# Fitting an antibody to the basic helices of a metal-sensing repressor

A protein surface rich in arginine and lysine poses a problem of charge and water. Its long, flexible side chains can pair with carboxylates, but each pairing strips water from both partners, and nonpolar patches between the charges make different demands. The surface here belonged to a metal-sensing transcriptional repressor from Actinomycetota, possibly one domain of the protein, and the binder was an antibody Fv.

Target: MKGKTAVAKNSHALEDQEQLDAVIKRMKRAQGQVAAVVRMLEEGRSCEEVVHQMAAVGKAVNTAAFTLISASLKECLIEDGRDLDQTTEKLQKLFLSLA

Starting design: VH: EVQLVESGGGLVQPGGSLRLSCAASGYTFTDYFINWVRQAPGKGLEWVGRIFPEEDDIQYSGKFKGRFTISADTSKNTAYLQMNSLRAEDTAVYYCARADDDFESGLDVWGQGTLVTVSS VL: DIQMTQSPSSLSASVGDRVTITCRSSQSINDDDPYNSLEWYQQKPGKAPKLLIYKASSLQSGVPSRFSGSGSGTDFTLTISSLQPEDFATYYCFQSDELTATFGQGTKVEIK

Predicted structure:
């Protein structure tokens, strides 16, 4: 652990139930899309079709992650009494991890 | 008010091409599928395909054997149906209709349709 | 692809009658899959279709309560409990999954 509490702003679960439900719904949709990719592979669909569907899955997961990160940032800013520069740095790192 | 408006229909010769547009308004375009559904004169409804624009997630009915291409332009809130190698049996009214991304509401809003006539 | 067998293809009934339309699918519905849906549509001459029932049995907002859907697995039913003059129309079932979707052939309901 980092030793100080300065970077613990993302340690809690998202409290905004409407945003959490949206992320869950997007992830359930992505789960179905993965099942579709498996069916396409088993059916012998073309590489182009399969890769296109895989790309759609990736976009769905990234959208869910961006939604989660954005909602978490909003909650951290509302609770602000901590270091805004460190919160911003952590969020930037999370966005970059989604590449 | 939520609206879908199809355009681009008309008379075309066999073997020709035509691009239909479905302009959406009154809702967040990227949260919904757009489906294309057609109906030949005096016949039933036939599903053509769908797109989820935010993800470019597209499925087609196998009946068209790659002759039709669905796309969307999220900056214009518009979906497209590109139809190539048209045949007389493609004569129909073409509808667009939206569905929620979790299918909780079905095809809840439909356009008025645009007529495509393929004749010699 | 999904095959949908809808019956009857047409029927004639009087105002006030109970009307039942059935739809049989080649593919079972998985309720936990958001792509897997069974829906009922009404279409009047010269008009776009109108959603009546989604998720097999859920009534769309604004649709009269005389319409109901039931069934599971591969067999589904649309019921009109007391037919009204405005119910003259063609009715379609519709099933989708992750890769495809299909309408039934339609049932034309005529009122005497």
């Amino acid at each position: 652990m980092k030793g100080k509490t300065a970077v613990a702003k993302n340690s809690h679960a998202l409290e905004d139930q409407e945003q959490l439900d949206a992320v869950i719904k997007r992830m359930k949709r992505a789960q179905g899309q993965v099942a579709a990719v498996v069916r396409m592979l088993e059916e012998g669909r073309s590489c182009e079709e399969v890769v296109h569907q895989m790309a759609a899955v990736g976009k769905a997961v990234n959208t869910a992650a961006f939604t989660l990160i954005s909602a978490s940032l909003k909650e951290c800013l509302i609770e602000d009494g901590r270091d805004l520069d460190q919160t911003t740095e952590k969020l930037q790192k999370l966005f970059l991890s989604l590449a | 008010e939520v609206q879908l408006v199809e355009s681009g229909g008309g008379l075309v010769q066999p073997g020709g091409s035509l691009r239909l547009s479905c302009a959406a308004s009154g809702y967040t375009f990227t949260d919904y599928f757009i489906n294309w559904v057609r109906q030949a004169p005096g016949k039933g409804l036939e599903w053509v395909g769908r797109i989820f624009p935010e993800e470019d997630d597209i499925q087609y009915s196998g009946k068209f054997k790659g002759r039709f291409t669905i796309s969307a332009d999220t900056s214009k809130n518009t979906a497209y149906l590109q139809m190539n190698s048209l045949r007389a049996e493609d004569t129909a009214v073409y509808y667009c209709a939206r569905a929620d991304d979790d299918f909780e509401s079905g095809l809840d809003v439909w356009g008025q349709g645009t007529l495509v006539t393929v004749s010699s | 692809d999904i095959q949908m067998t809808q019956s009857p293809s047409s029927l004639s009934a009087s105002v006030g009658d109970r009307v039942t339309i059935t739809c049989r699918s080649s593919q079972s519905i998985n309720d936990d899959d958001p792509y897997n849906s069974l829906e009922w549509y009404q279409q009047k001459p010269g008009k776009a279709p109108k959603l009546l029932i989604y998720k097999a049995s859920s009534l769309q907002s604004g649709v009269p309560s005389r319409f109901s859907g039931s069934g599971s697995g591969t067999d589904f039913t649309l019921t009109i409990s007391s037919l009204q003059p405005e119910d003259f129309a063609t009715y379609y079932c519709f099933q989708s999954d992750e890769l495809t979707a299909t309408f039934g052939q339609g049932t034309k309901v005529e009122i005497k």

Nothing was measured at the bench; every structure and outcome below was computed. Numbering runs sequentially along each chain rather than following an antibody scheme. Binder residues are marked heavy or light, and unmarked residues belong to the target. In each round, a script made swaps in the working design, the best so far, and the result was compared with it.

## 1. Heavy F52V and light P34D

Predicted affinity decreased sharply with heavy F52V and light P34D. Heavy Phe52, in CDR-H2, had rested against Arg29, while light Pro34, in CDR-L1, only grazed Lys28. The variant could not be placed reliably on the target, so there were no new contacts to read. Losing the aromatic ring or the proline's backbone constraint could have been responsible. The starting design was kept.

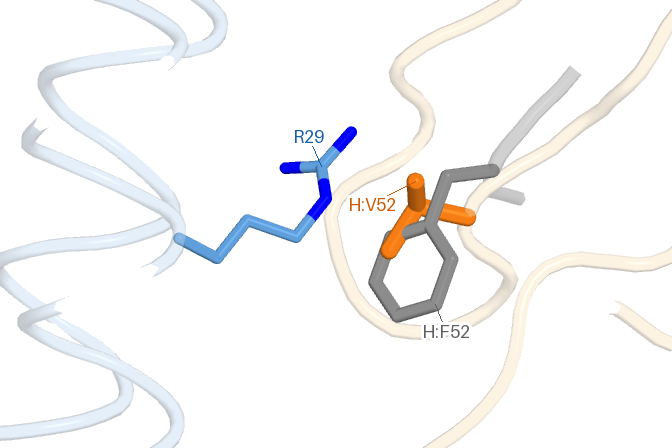
Heavy F52V beside Arg29, with the old side chain in gray, the new one in orange and the target in blue. Each close-up shows one of several predicted models, with close polar atoms joined by dashes; the text follows the consensus of the predictions, so the two can differ.

## 2. Heavy E55D/D100G

Heavy E55D/D100G was predicted to be beneficial and became the working design. Heavy Asp55, in CDR-H2, kept the glutamate's salt bridge to Arg29 and hydrogen bond to Gln33, while its packing moved from Lys59 and Ala60 to Ala56 and Lys59. In CDR-H3, glycine gave up the salt bridge from heavy Asp100 to Lys25, and heavy Asp102 lost its bridge to that lysine too. A shorter acid may have made its contacts with less flexibility to surrender, but neither swap was tested alone.

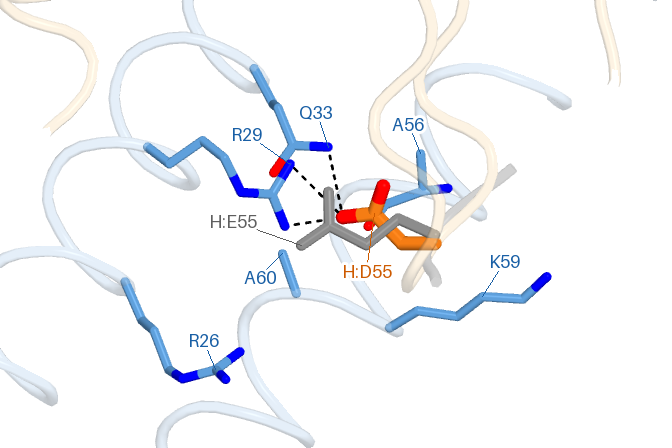
Heavy E55D among Arg26, Arg29, Gln33, Ala56, Lys59 and Ala60.

## 3. Heavy F33Y

The calculation favored heavy F33Y, which was carried forward. The phenylalanine in CDR-H1 had by now only a marginal contact with Arg29. Tyrosine both packed against the arginine and hydrogen-bonded to it. The added hydroxyl probably gave the ring a polar handle on the guanidinium group without adding charge.

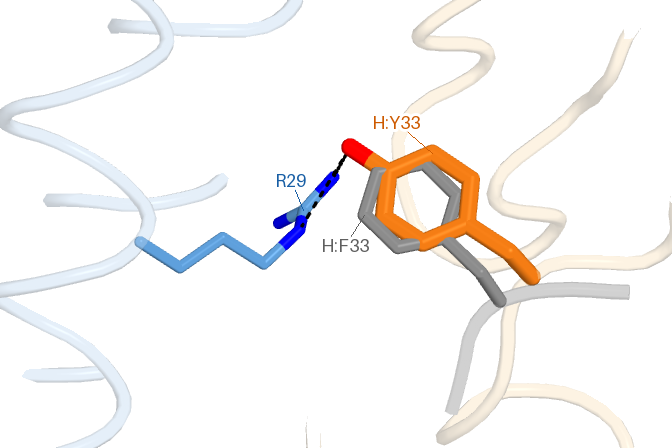
Heavy F33Y next to Arg29.

## 4. Light Y35F

With light Y35F, predicted affinity increased, and the swap joined the working design. The CDR-L1 tyrosine had lain on Arg29 and Gly32 and hydrogen-bonded to the Arg29 backbone. Phenylalanine lost that bond, kept the packing and extended it to Gln33, while light Pro34 settled against Lys28. Glycine leaves a flat patch on a helix that can suit a ring, and the hydroxyl may not have repaid the cost of removing it from water.

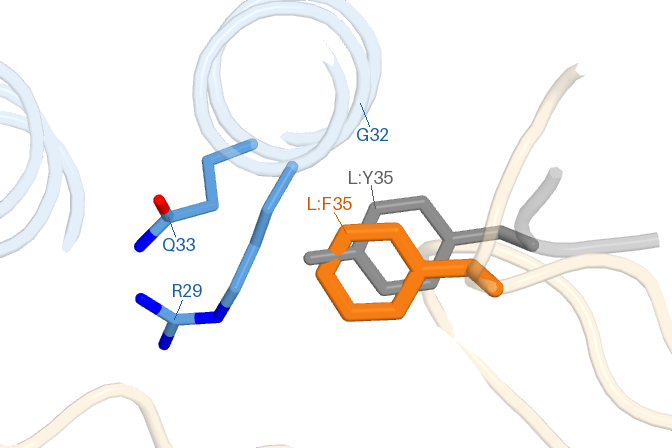
Light Y35F over Arg29, Gly32 and Gln33.

## 5. Heavy G100D/D101S and light S58N/E98M

Heavy G100D/D101S with light S58N/E98M made binding more likely, by the model, and all four swaps were adopted. Restoring heavy Asp100 restored its salt bridge to Lys25. Heavy Ser101 brushed Lys25 and Arg29, where the aspartate had lacked a steady contact, and light position 58 had no stable partner before or after.

In CDR-L3, light Glu98 had bridged to Arg39 and packed on Ala35, Ala36 and Arg39; methionine lay on Gly32 and Gln33 instead. Elsewhere, heavy Asp56 gained a salt bridge to Lys59, and heavy Lys65 no longer sat close to the like-charged Arg45. Better charge pairing and a nonpolar cover for Gly32 were both plausible contributors, though no single swap could take the credit.

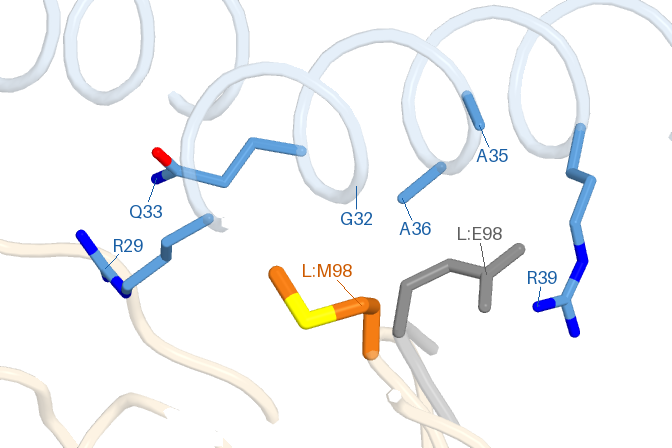
Light E98M near Gly32, Gln33, Ala35, Ala36 and Arg39.

## 6. Light D31L

Light D31L was predicted to be neutral, and the working design stayed as it was. Neither aspartate nor leucine at this CDR-L1 position made a lasting contact, which probably explained why so different a side chain mattered so little.

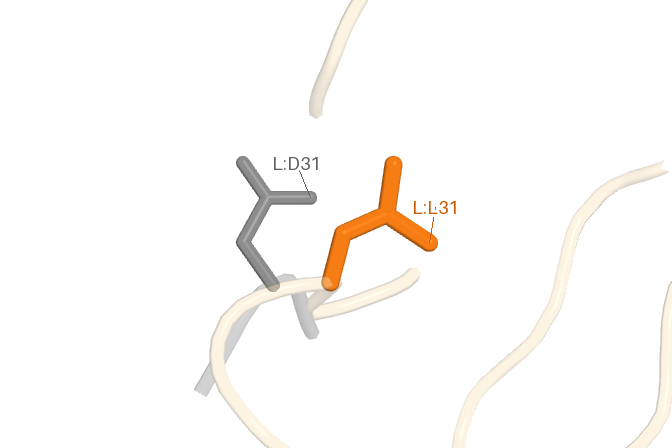
Light D31L, with no target residue close enough to be drawn.

## 7. Heavy E54S and light D97V/M98T/L99W

The calculation strongly disfavored heavy E54S with light D97V/M98T/L99W. Heavy Glu54 had formed a salt bridge with Arg26 and packed on Thr63; serine scarcely reached either. Light Val97 lost the aspartate's bridge to Arg39, and light Thr98 touched Ala36 in place of Gly32 and Gln33. Light Leu99 had nestled against Ala36, Arg39 and Met40, whereas tryptophan only skimmed Glu43 and Arg45. Charge pairing and nonpolar fit were lost together, and either could have hurt.

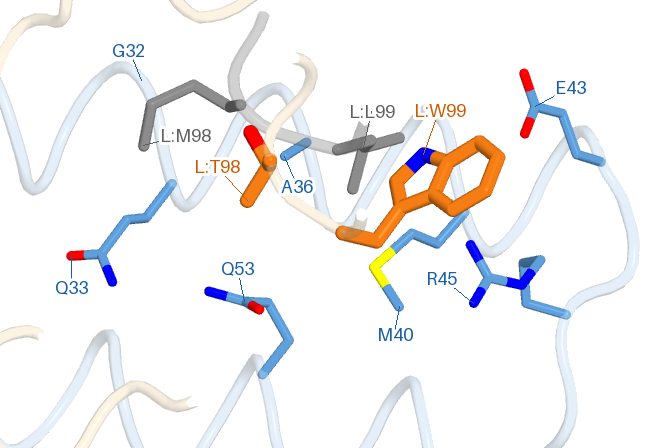
Light M98T/L99W with Gly32, Gln33, Ala36, Met40, Glu43 and Arg45.

## 8. Heavy E54L/D55T

Heavy E54L/D55T brought a large drop in predicted affinity. Leucine preserved the packing on Thr63 but could not replace the salt bridge to Arg26. Threonine lay against Lys59 and Ala60, without the aspartate's bridge to Arg29 or hydrogen bond to Gln33. This stretch of CDR-H2 seemed to need its negative charge, for which packing was a poor substitute.

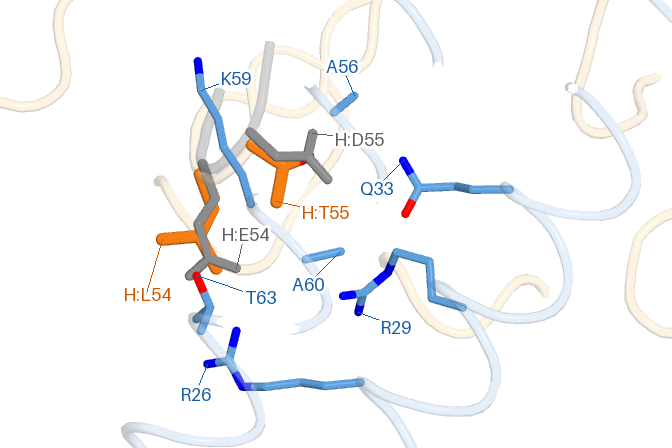
Heavy E54L/D55T near Arg26, Arg29, Gln33, Lys59, Ala60 and Thr63.

## 9. Heavy F52S

Heavy F52S was predicted to be deleterious. Serine hydrogen-bonded to Arg29 where the phenyl ring had packed against it. Heavy Tyr33 and the backbone of heavy Ser101 also gained contacts with that arginine, but heavy Asp100 lost its bridge to Lys25. An aromatic face can support a guanidinium group through cation–π attraction, and the new contacts apparently did not make up for the missing ring.

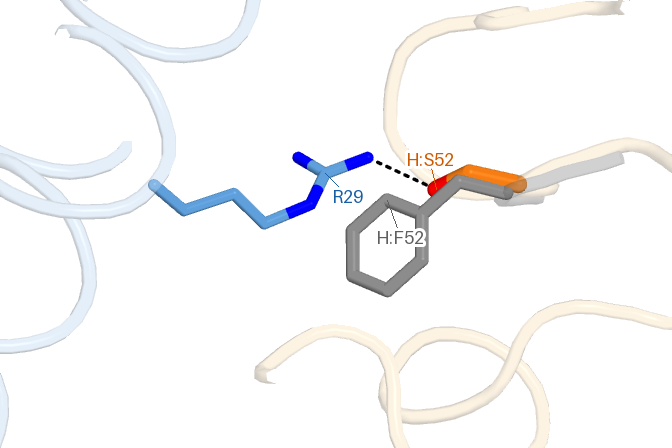
Heavy F52S beside Arg29.

## 10. Heavy Y33N and light M98W

By the model, heavy Y33N with light M98W was much less likely to bind. The short asparagine hardly reached Arg29, losing the tyrosine's hydrogen bond. Tryptophan covered Arg29 and Ala36 as well as the methionine's partners, Gly32 and Gln33, while heavy Asp102 lost its bridge to Lys25. Losing the tyrosine was a plausible cause, given round 3, but the bulky indole could also have disturbed the fit.

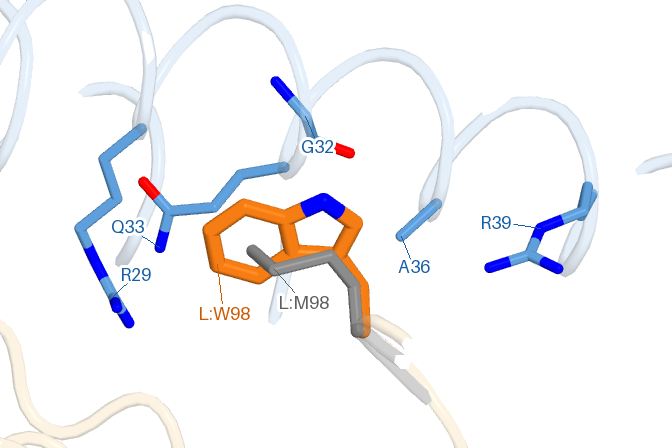
Light M98W against Arg29, Gly32, Gln33, Ala36 and Arg39.

## 11. Heavy E54S and light L99Y

Predicted affinity fell steeply with heavy E54S and light L99Y. The antibody took up a different pose, in which heavy Ser54 had no steady partner to replace Arg26 and Thr63. Light Tyr99 lay faintly against Glu18 and Ala22, away from the leucine's place at Ala36, Arg39 and Met40. The move suggested that at least one of the original side chains helped set the orientation.

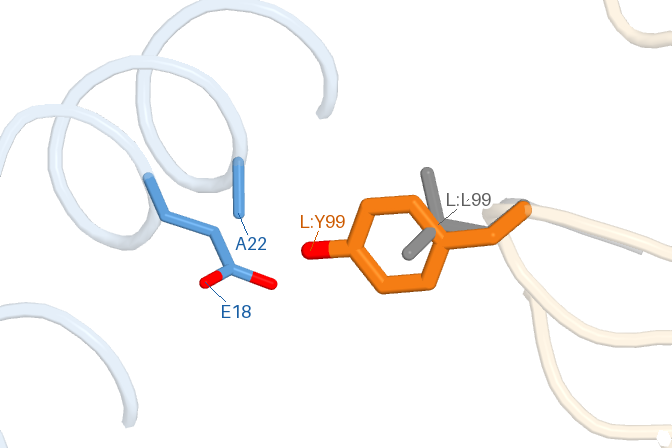
Light L99Y near Glu18 and Ala22, with the old binder laid onto the new pose.

## 12. Heavy F52I

Heavy F52I was heavily disfavored by the calculation. Isoleucine still packed on Arg29, but the surrounding network changed. Heavy Tyr33 lost its hydrogen bond and heavy Asp57 its salt bridge to that arginine, which engaged heavy Glu54 and the heavy Thr30 backbone instead. Heavy Asp102 also lost its bridge to Lys25. Since even serine had cost less, hydrophobicity alone was evidently insufficient; the flat ring may have positioned Arg29 for its other partners.

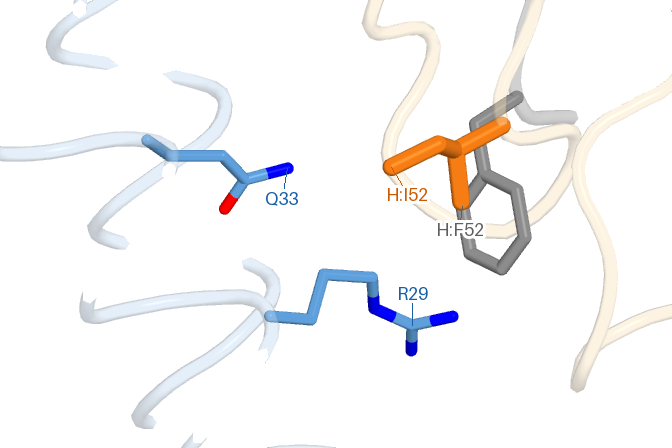
Heavy F52I with Arg29 and Gln33.

## 13. Heavy D57N/D102Y and light F35D/L99F

The model found heavy D57N/D102Y with light F35D/L99F highly deleterious. The pose shifted. Heavy Asn57 offered Arg29 a hydrogen bond in place of the aspartate's salt bridge and no longer bonded to Gln33 or Gln53. Heavy Tyr102 packed on Lys25 and Lys28 but could not form a salt bridge.

Light Asp35 stayed on Gly32 and bridged to Arg39, giving up the ring's packing on Lys28 and Arg29. Light Phe99 touched Ala36 and Met40 but not Arg39. The new charge pairs, including heavy Glu104 with Lys28, apparently could not offset these losses.

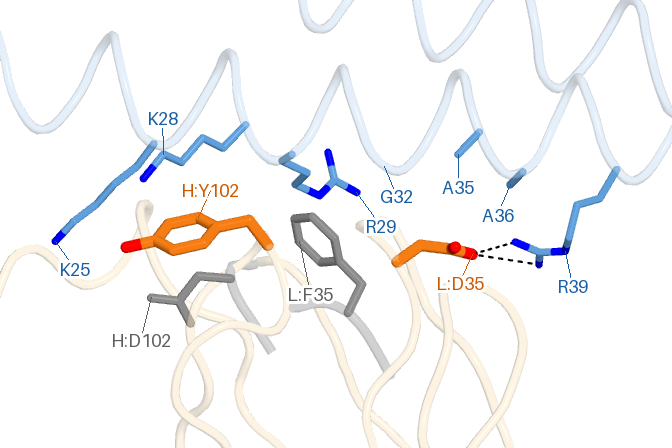
Light F35D and heavy D102Y near Lys25, Lys28, Arg29, Gly32 and Arg39.

## 14. Light L99F

On its own, light L99F greatly decreased predicted affinity. Phenylalanine kept the leucine's contact with Met40 but left Ala36 and Arg39 for the loop residue Arg45. Across the interface, heavy Asp55 lost its hold on Gln33 and Ala56, and the heavy Asp56 backbone lost a hydrogen bond to His52. The ring was probably too large for the leucine's niche and pushed CDR-H2 out of register.

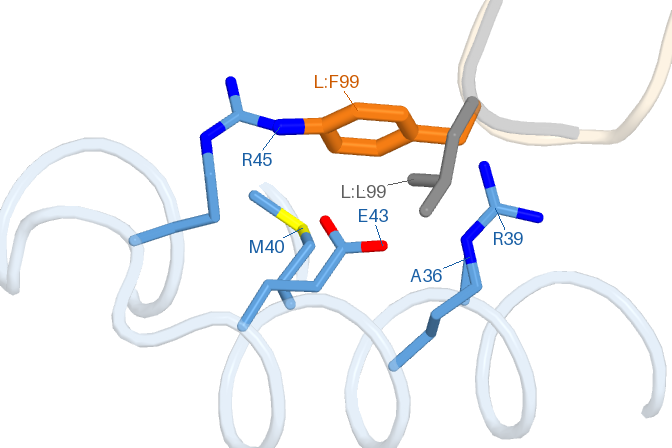
Light L99F among Ala36, Arg39, Met40, Glu43 and Arg45.

## 15. Light L99Y

Light L99Y left the design far less likely to bind, by the model. Tyrosine also abandoned Ala36 and Arg39 to lie on Met40 and Arg45, adding a hydrogen bond to the latter. Heavy Asp55 and heavy Asp56 lost the same contacts as in round 14. The hydroxyl brought no rescue, which pointed to size and shape as the problem shared by the aromatics tried here.

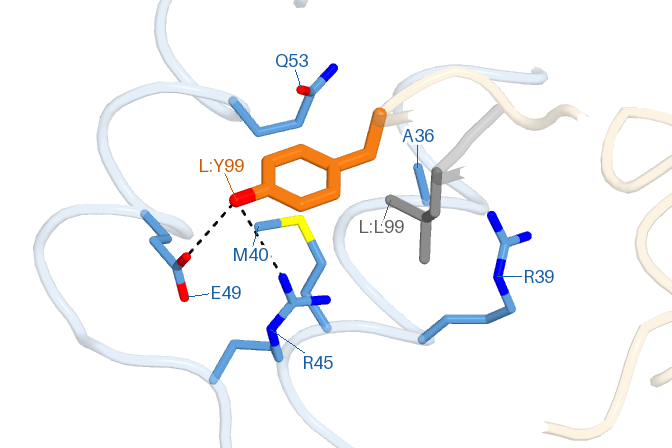
Light L99Y near Ala36, Arg39, Met40 and Arg45.

## 16. Heavy D55N/D57L/D100N and light F35H

Heavy D55N/D57L/D100N with light F35H was predicted to be severely deleterious. Heavy Asn55 still hydrogen-bonded to Gln33 and added a bond to the Ala56 backbone, while heavy Leu57 merely packed on Gln33, Gln53 and Ala56. Neither retained a salt bridge to Arg29, and heavy Asn100 let go of Lys25. Light His35 stayed on Gly32 and bonded to the Lys28 backbone but no longer covered Arg29. Neutral hydrogen bonds seemed unable to replace the charge pairs, though the histidine may have shared the blame.

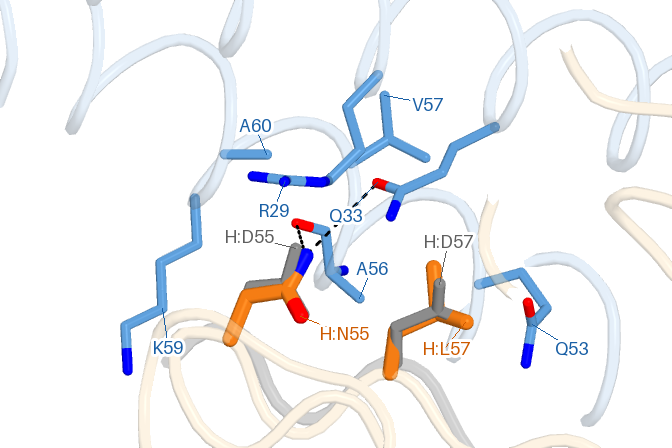
Heavy D55N/D57L facing Arg29, Gln33, Gln53, Ala56 and Lys59.

## 17. Heavy F52E/Q59T/D100W and light M98Q

Heavy F52E/Q59T/D100W with light M98Q lowered predicted affinity drastically. The replaced heavy residues had packed on Arg29, hydrogen-bonded to Gln53 and bridged to Lys25, respectively, and light Met98 had covered Gly32 and Gln33. No dependable pose emerged, so contacts could not explain the result. Rounds 9 and 12 made the loss of heavy Phe52 a likely contributor.

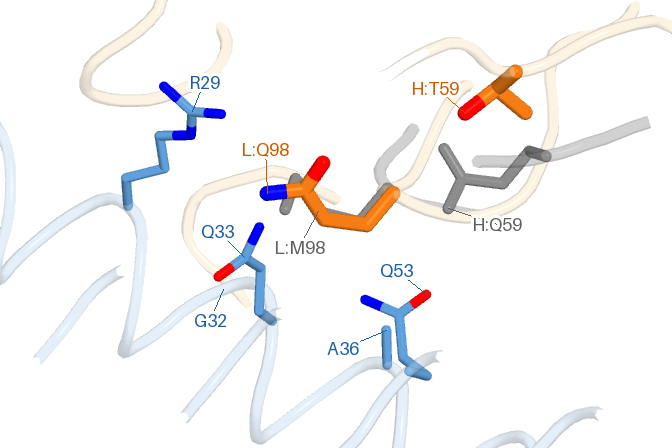
Light M98Q and heavy Q59T with Arg29, Gly32, Gln33, Ala36 and Gln53.

## 18. Heavy D55E/D57E/D102S and light F35D

The calculation weighed strongly against heavy D55E/D57E/D102S with light F35D. The longer glutamates preserved the salt bridges to Arg29 and the side-chain hydrogen bonds, although heavy Asp56 lost its bridge to Lys59. Heavy Ser102 lost hold of Lys25, and light Asp35 only brushed Gly32, where the ring had spanned Lys28, Arg29 and Gly32. Keeping charge around Arg29 was not enough; the lost packing and lysine pairings may have mattered more.

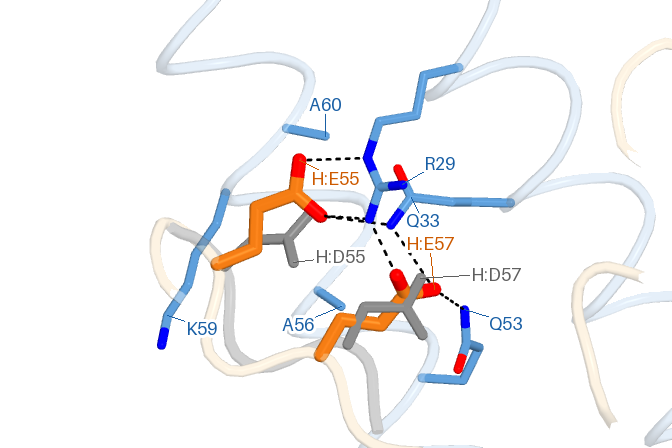
Heavy D55E/D57E around Arg29, Gln33, Gln53, Ala56, Lys59 and Ala60.

## The best design and what the target wanted

The best design was the one made in round 5, carrying heavy F33Y/E55D/D101S and light Y35F/S58N/E98M relative to the start. Its predicted binding was far better than the starting design's, though the modelled interface was only moderately confident.

Final design: VH: EVQLVESGGGLVQPGGSLRLSCAASGYTFTDYYINWVRQAPGKGLEWVGRIFPEDDDIQYSGKFKGRFTISADTSKNTAYLQMNSLRAEDTAVYYCARADSDFESGLDVWGQGTLVTVSS VL: DIQMTQSPSSLSASVGDRVTITCRSSQSINDDDPFNSLEWYQQKPGKAPKLLIYKASNLQSGVPSRFSGSGSGTDFTLTISSLQPEDFATYYCFQSDMLTATFGQGTKVEIK

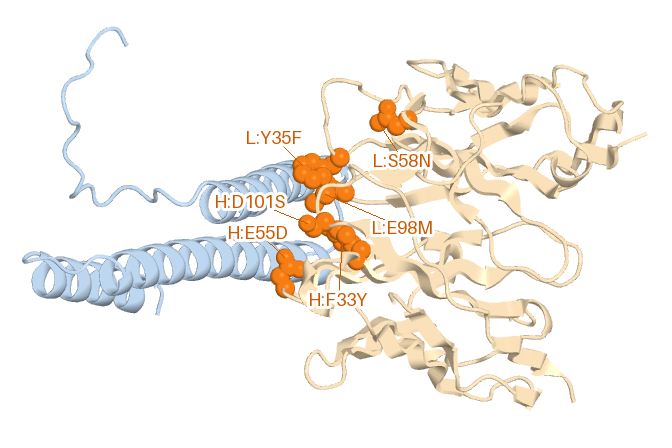
The whole final complex, with the target in pale blue, the binder in pale orange and side chains that differ from the start as orange spheres.

The predictions favored surrounding Arg29 with both rings and acids: heavy Phe52 for packing, heavy Tyr33 for a hydrogen bond, and heavy Asp55 and heavy Asp57 for salt bridges. Those aspartates also bonded to Gln33, while heavy Asp57 and heavy Gln59 bonded to Gln53. Further carboxylates met the outlying charges: heavy Glu54 at Arg26, heavy Asp56 at Lys59, heavy Asp100 and heavy Asp102 at Lys25, and light Asp97 at Arg39. Support for individual acids was less direct, because they were only changed alongside other residues, and heavy Asp100 was absent in one improvement.

Along the helix face from Gly32 to Met40, the predictions favored nonpolar side chains of the proper size: light Phe35 over Gly32, light Leu99 against Ala36, Arg39 and Met40, and, less certainly, light Met98 on Gly32 and Gln33. They argued against aromatics at light position 99, polar groups at light position 35, removing the ring at heavy position 52, and trading the CDR-H2 acids for neutral residues.